# Side-chain substitutions in a minibinder against a Corynebacterium methyltransferase

The target was the methylated-DNA--protein-cysteine methyltransferase of Corynebacterium callunae.

Target sequence: MEELDFMVLSLVDAIPPGRVATYGDIAALAGTGPRQVGRIMAEKGQLSNWWRVVRFDGGSQVAAAAKLKWESEGIAHSTGRNPKVRMQSHRLSETELLSLSVY

Starting binder sequence: QSLSVEQVIFRYFRRYGVSPSGFDDLVEKLEKRPPEERDKLIEQLQAALEAGDKEEAKRVMAEIKALVA

Folding the sequences together gives this model.
């Protein structure tokens, strides 16, 4: 496991239950780009709270699996075939993101 | 809900590790062990992590490392 991978996964694991961040949010905290966060999440995301990382619009490539986790934590999302997290209600603010602990 | 071997070891490294050094080797060795030899230790480590019991977590990790040495 590379140092960047460990940092990204640790930040994702620190997202509180019922809350989400975007790939861009995590990328900014880790000092990398959203593409690299996407790669790490595709390869190793299962080690962490992967359903709490979503696209800017609240969408997910694995929305069907994520929906089960969202429902268990009370994360509101749209209905239909391609559910999207209601970001206004669940996305961490900039202040909350900056306060994430990697411990 | 029980976590996988890799997930539990990751949580230990995240909380008490300085770096990911040795993570892959430890997980690989543990995953090669029969479940009956490792699962109790992994459950104990998970419980110690959930309790925030650093000394118990370290004690159980030492037993895990001895198992795969």
């Amino acid at each position: 496991m590379e140092e960047l991978d460990f940092m990204v996964l640790s930040l994702v694991d620190a997202i509180p239950p019922g809350r989400v961040a975007t790939y861009g949010d995590i990328a900014a905290l880790a000092g990398t780009g959203p593409r690299q966060v996407g790669r790490i999440m595709a390869e190793k995301g299962q080690l962490s709270n992967w359903w709490r990382v979503v696209r800017f619009d609240g969408g997910s490539q694995v929305a069907a699996a994520a929906k089960l986790k969202w429902e268990s934590e009370g994360i509101a999302h749209s209905t239909g075939r391609n559910p999207k997290v209601r970001m206004q209600s669940h996305r961490l603010s900039e202040t909350e993101l900056l306060s994430l602990s990697v411990y | 809900q029980s976590l996988s071997v890799e997930q539990v070891i990751f949580r230990y490294f995240r909380r008490y590790g300085v770096s990911p050094s040795g993570f892959d080797d430890l997980v690989e060795k543990l995953e090669k062990r029969p479940p009956e030899e490792r699962d109790k230790l992994i459950e104990q480590l998970q419980a110690a992590l959930e309790a925030g019991d650093k000394e118990e977590a370290k004690r159980v990790m030492a037993e895990i490392k001895a198992l795969v040495a």

All structures and binding effects described here came from computation, and none was measured in an experiment.

1. The first candidate carried F13Y, in the binder's first helix, where the phenylalanine lay against the target's F6. Predicted binding was essentially unchanged. The tyrosine rested on F6 too, although the binder's F10 lost touch with the target's D13. The ring was probably what mattered, with the hydroxyl adding little. The starting design remained the baseline, the design to beat.

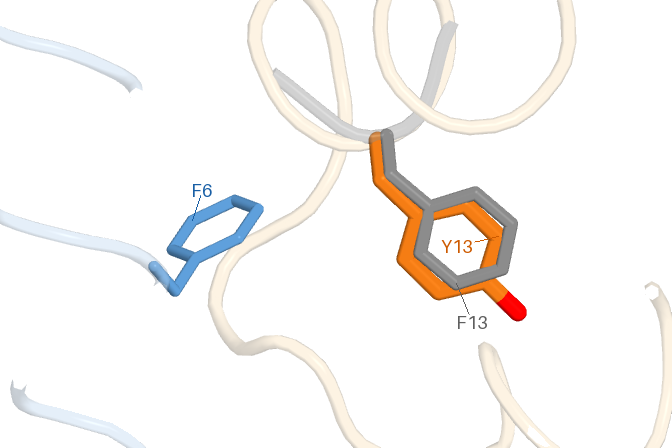
F13Y beside the target's F6, with the old side chain in gray, the new one in orange and target residues in blue. These views use one predicted model apiece and draw its polar contacts as dashes; a bond that most other predictions lack is treated as absent in the text.

2. D24Y replaced an aspartate in the second helix that touched the target's M1 and hydrogen-bonded to its backbone. The substitution was predicted to weaken binding, and it was dropped. The candidate could not be placed reliably on the target, so its contacts were unknown. A bulky ring may have been a poor substitute for a short carboxylate that could reach the backbone.

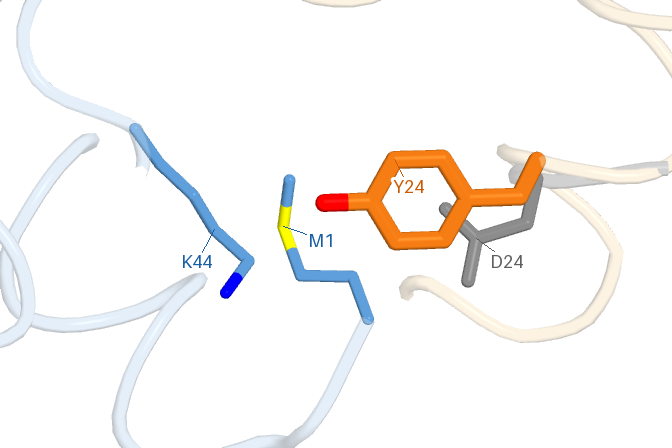
D24Y with the target's M1 and K44.

3. In the loop between the first two helices, V18R changed a valine that had no consistent contact with the target. This was predicted to strengthen binding, and the candidate became the baseline. The arginine lay against Y103, the last residue of the target sequence. Its length probably let it reach a surface that valine could not, and arginine often sits well against aromatic rings.

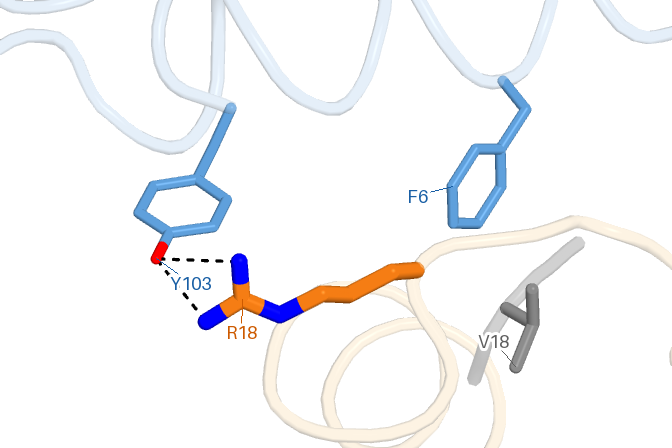
V18R with the target's F6 and Y103.

4. R14Y altered a first-helix arginine that touched the target's S10 and A14 and formed a salt bridge with its D13. Predicted binding weakened sharply, so the arginine stayed. Of those partners, the tyrosine kept only S10. The lost salt bridge was one possible cause, but a broad, rigid ring may also simply have fitted badly against the target's helix.

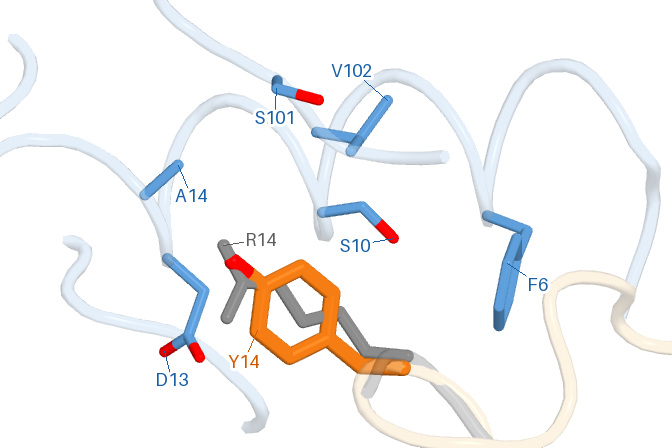
R14Y with the target's F6, S10, D13, A14, S101 and V102.

5. Next came Q7I, in the first helix, where glutamine hydrogen-bonded to the backbone of the target's Q46 and leaned on L47. The prediction was for weaker binding, and the baseline stood. Isoleucine still touched L47 but had no polar group to offer the backbone, and the binder's R14 also lost contact with the target's A14. Hydrophobic contact apparently could not make up for the hydrogen bond.

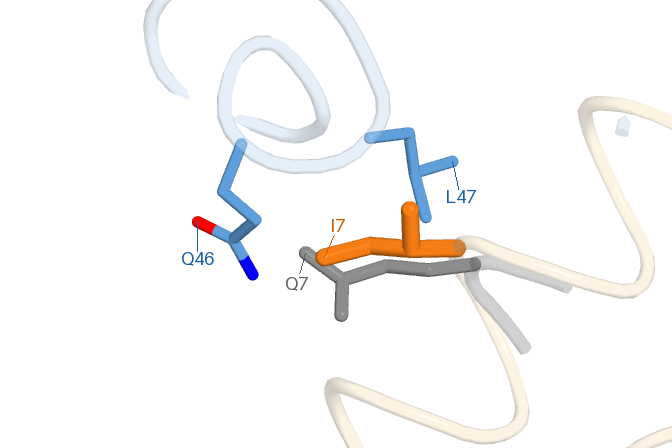
Q7I next to the target's Q46 and L47.

6. E6D shortened a first-helix glutamate that rested on the target's L47. The candidate was predicted to bind more strongly and took over as the baseline, now carrying both V18R and E6D. Aspartate touched the same leucine, so the contacts did not explain the gain. A shorter side chain has less freedom to lose on binding, which might have helped.

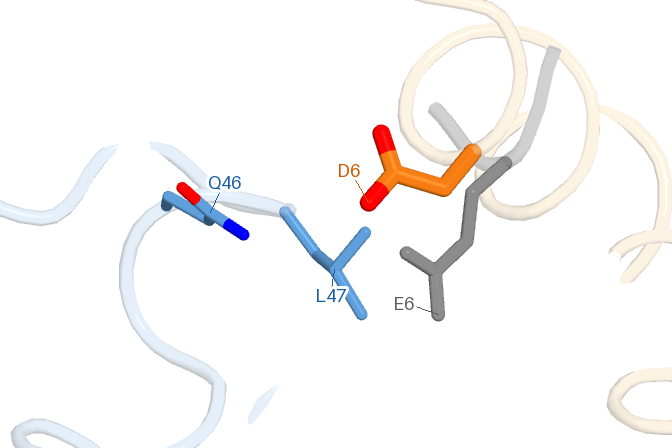
E6D next to the target's Q46 and L47.

7. R11I replaced a first-helix arginine that only grazed the target's D13 and N49. A large weakening of binding was predicted, and the substitution was set aside. No dependable bound arrangement emerged, and the arginine's faint contacts hardly accounted for so big an effect. Its positive charge may have been useful near the acidic D13, or a branched hydrophobic residue may have suited this polar spot poorly.

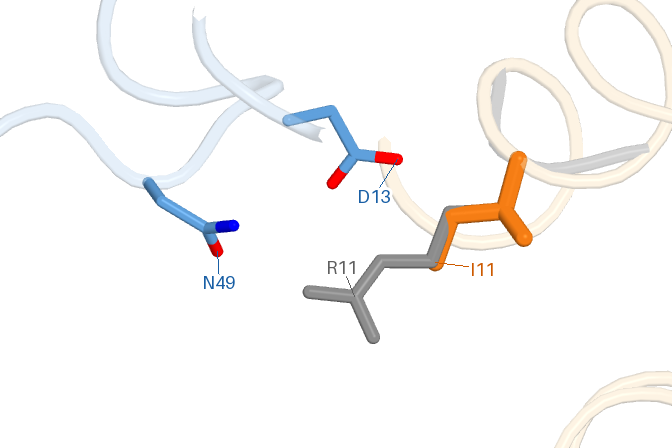
R11I, overlaid on the earlier design's pose, with the target's D13 and N49.

8. With R14A, the binder gave up the arginine that touched the target's S10 and A14 and paired with its D13. Predicted binding strengthened greatly, and R14A joined the baseline. The alanine sat against S10 and D13, while the binder's neighboring R15 formed a new salt bridge with D13. A small residue probably let the helices fit together more comfortably, with the charge supplied from next door. This suggested that tyrosine's trouble here had been more about bulk than about losing the arginine.

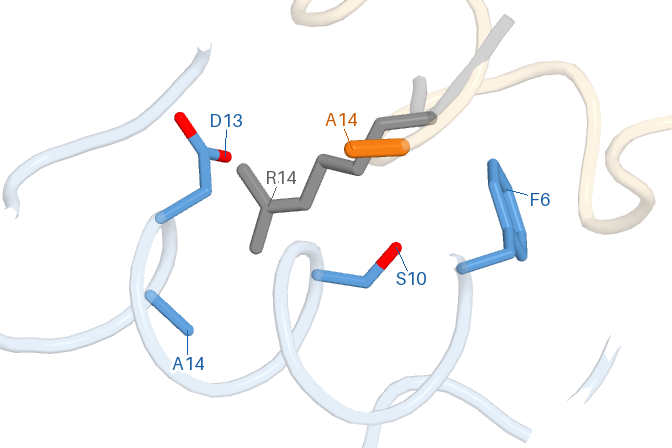
R14A with the target's F6, S10, D13 and A14.

9. Q7Y put an aromatic ring in place of the glutamine that hydrogen-bonded to the backbone of the target's Q46. It was predicted to weaken binding and was not kept. Tyrosine touched the target's L47 and S48 and hydrogen-bonded to N49, and the binder's F10 gained contact with the target's S10. Like isoleucine, though, it gave up the bond to Q46, which seemed to be worth more than the new contacts.

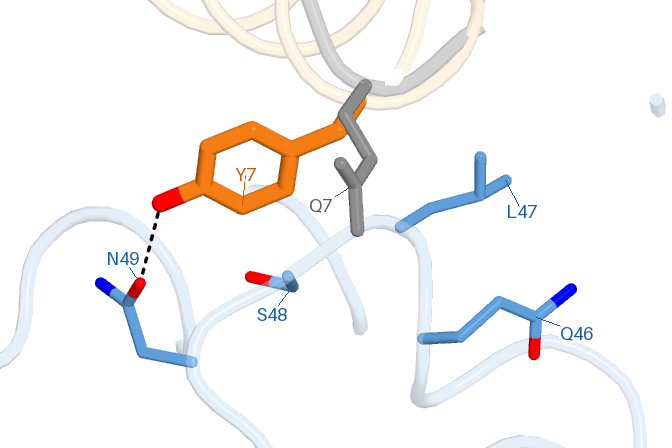
Q7Y with the target's Q46, L47, S48 and N49.

10. D24V swapped out the second-helix aspartate that lay against the target's M1 and hydrogen-bonded to its backbone. Binding was predicted to weaken, leaving the baseline as it was. Valine still touched M1 but could not form the hydrogen bond, and the binder's F10 and P20 both lost contact with that methionine. The aspartate may have held the start of the target chain where those other residues could reach it.

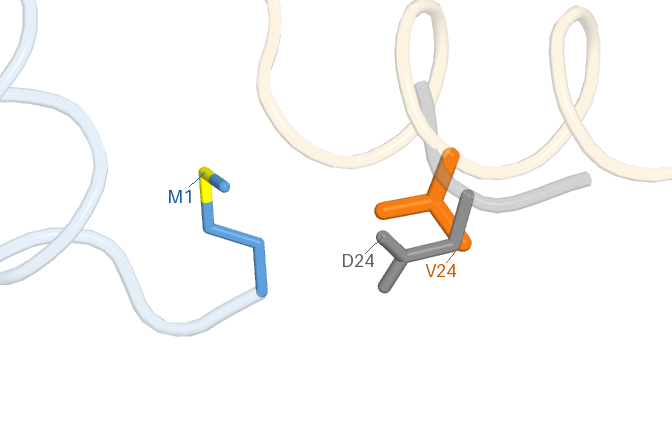
D24V beside the target's M1.

11. K29R exchanged one basic residue for another in the second helix, at a lysine with no lasting target contact. Predicted binding stayed about level, and the lysine was retained. Arginine found no regular partner on the target either. Little effect would be expected from a swap that preserved charge away from the interface.

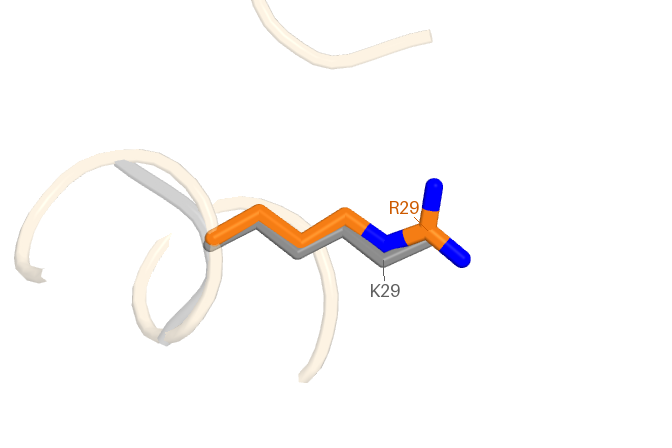
K29R, with no target residue close enough to be drawn.

12. Back in the loop, S19N changed a serine that brushed the target's E3 and F6. The substitution made no real difference to predicted binding and was not carried forward. Asparagine met the same residues just as lightly. This position at the rim of the interface seemed to accept either small polar side chain.

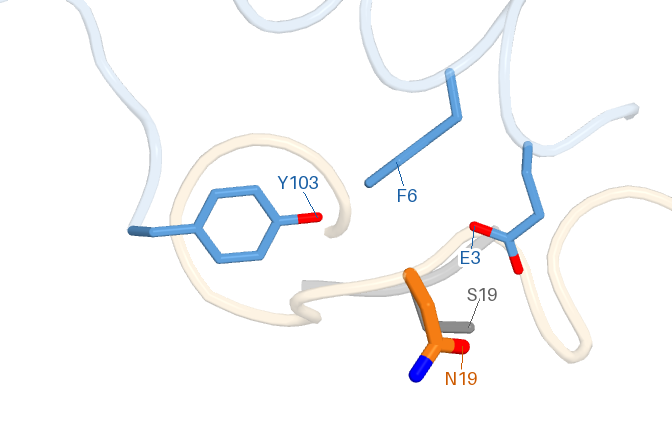
S19N with the target's E3, F6 and Y103.

13. A14Y enlarged the binder's first-helix alanine, which sat against the target's S10 and D13. The candidate was predicted to bind far more weakly, so alanine stayed. Tyrosine touched the same residues, but the binder's R15 lost its salt bridge with D13 and R11 formed one instead. Having done badly against both arginine and alanine, the ring was probably too bulky here, and a replacement salt bridge did not appear to compensate.

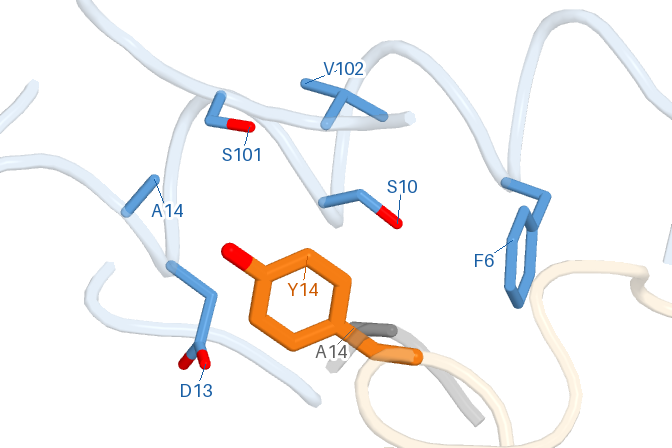
The binder's A14Y with the target's F6, S10, D13, A14, S101 and V102.

14. F23Y added a hydroxyl to a second-helix phenylalanine that rested on the target's M1. Little change in binding was predicted, and the baseline kept its phenylalanine. Tyrosine preserved the M1 contact. As at binder position 13, the ring seemed to do the work, and the hydroxyl found no new partner.

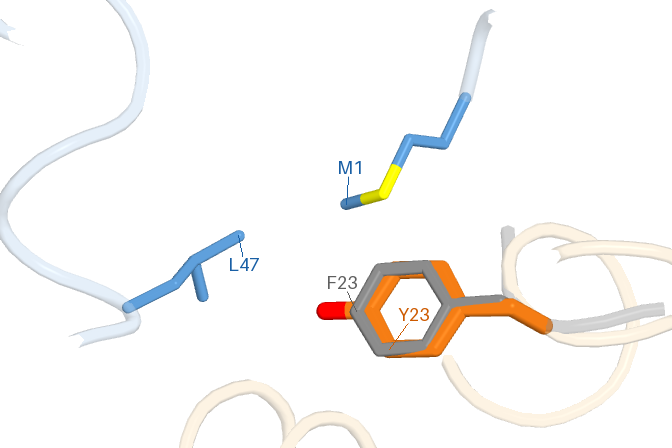
F23Y with the target's M1 and L47.

15. D24M placed a long, flexible side chain where aspartate touched the target's M1 and hydrogen-bonded to its backbone. Weaker binding was predicted, and the substitution was discarded. The pattern matched valine's: contact with M1 survived at this position, but the hydrogen bond went, as did the contacts that the binder's F10 and P20 made with M1. With aromatic, branched and flexible replacements all falling short, the aspartate's polar grip on the backbone looked like the important feature.

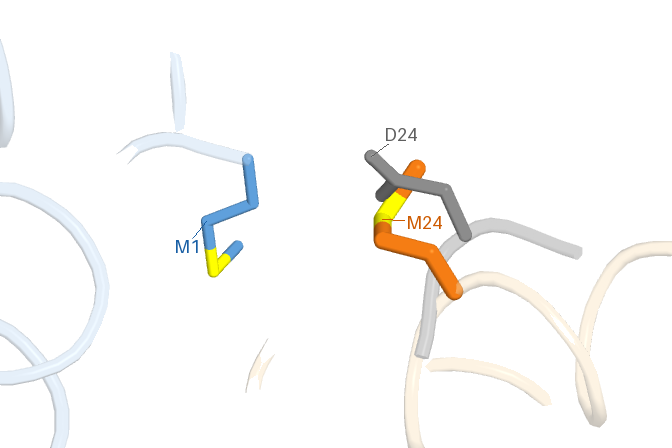
D24M beside the target's M1.

16. F10R changed a first-helix phenylalanine nestled among the target's M1, F6, L9 and L47. This was predicted to weaken binding severely, and the phenylalanine was kept. The modelling gave no trustworthy placement for the candidate. Putting a charge into that hydrophobic patch was probably costly, as was losing the ring that covered it.

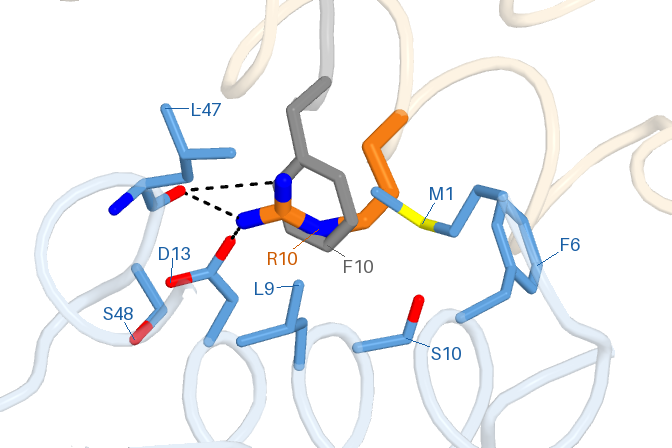
F10R with the target's M1, F6, L9, S10, D13, L47 and S48.

The best design overall was the baseline reached with candidate 8, which combined E6D, R14A and V18R. It was predicted to bind far more strongly than the starting design, and its interface was modelled with confidence.

Final binder sequence: QSLSVDQVIFRYFARYGRSPSGFDDLVEKLEKRPPEERDKLIEQLQAALEAGDKEEAKRVMAEIKALVA

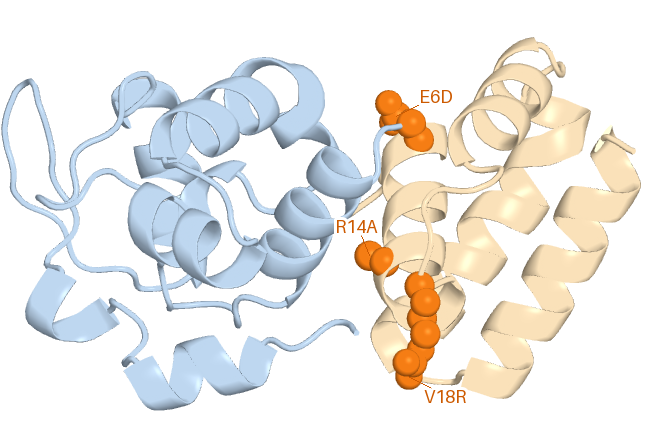
The whole final complex, with the target in pale blue, the binder in pale orange and the side chains that differ from the start as orange spheres.

For this target, the predictions favored a hydrophobic center with specific polar contacts around it. The binder's F10 covered the target's M1, F6, L9 and L47. Around it, binder F13 lay on F6, F23 on M1, and P20 on M1, E3 and F6. Tyrosine did about as well as phenylalanine at binder positions 13 and 23. At the edges, the preferred residues were those that hydrogen-bonded to the target's backbone: glutamine at 7 for Q46, and aspartate at 24 for M1.

Facing the target's S10 and D13, the predictions favored a small residue at binder position 14, with R15 providing the salt bridge and R11 left in place. Aspartate was preferred to glutamate at 6. Arginine was preferred to valine at 18, although its contact with the target's Y103 was not among the steady ones in the final model. The changes to avoid, on these predictions, were arginine at 10, isoleucine at 11, a bulky ring at 14, and hydrophobic or aromatic replacements that sacrificed the backbone hydrogen bonds at 7 and 24.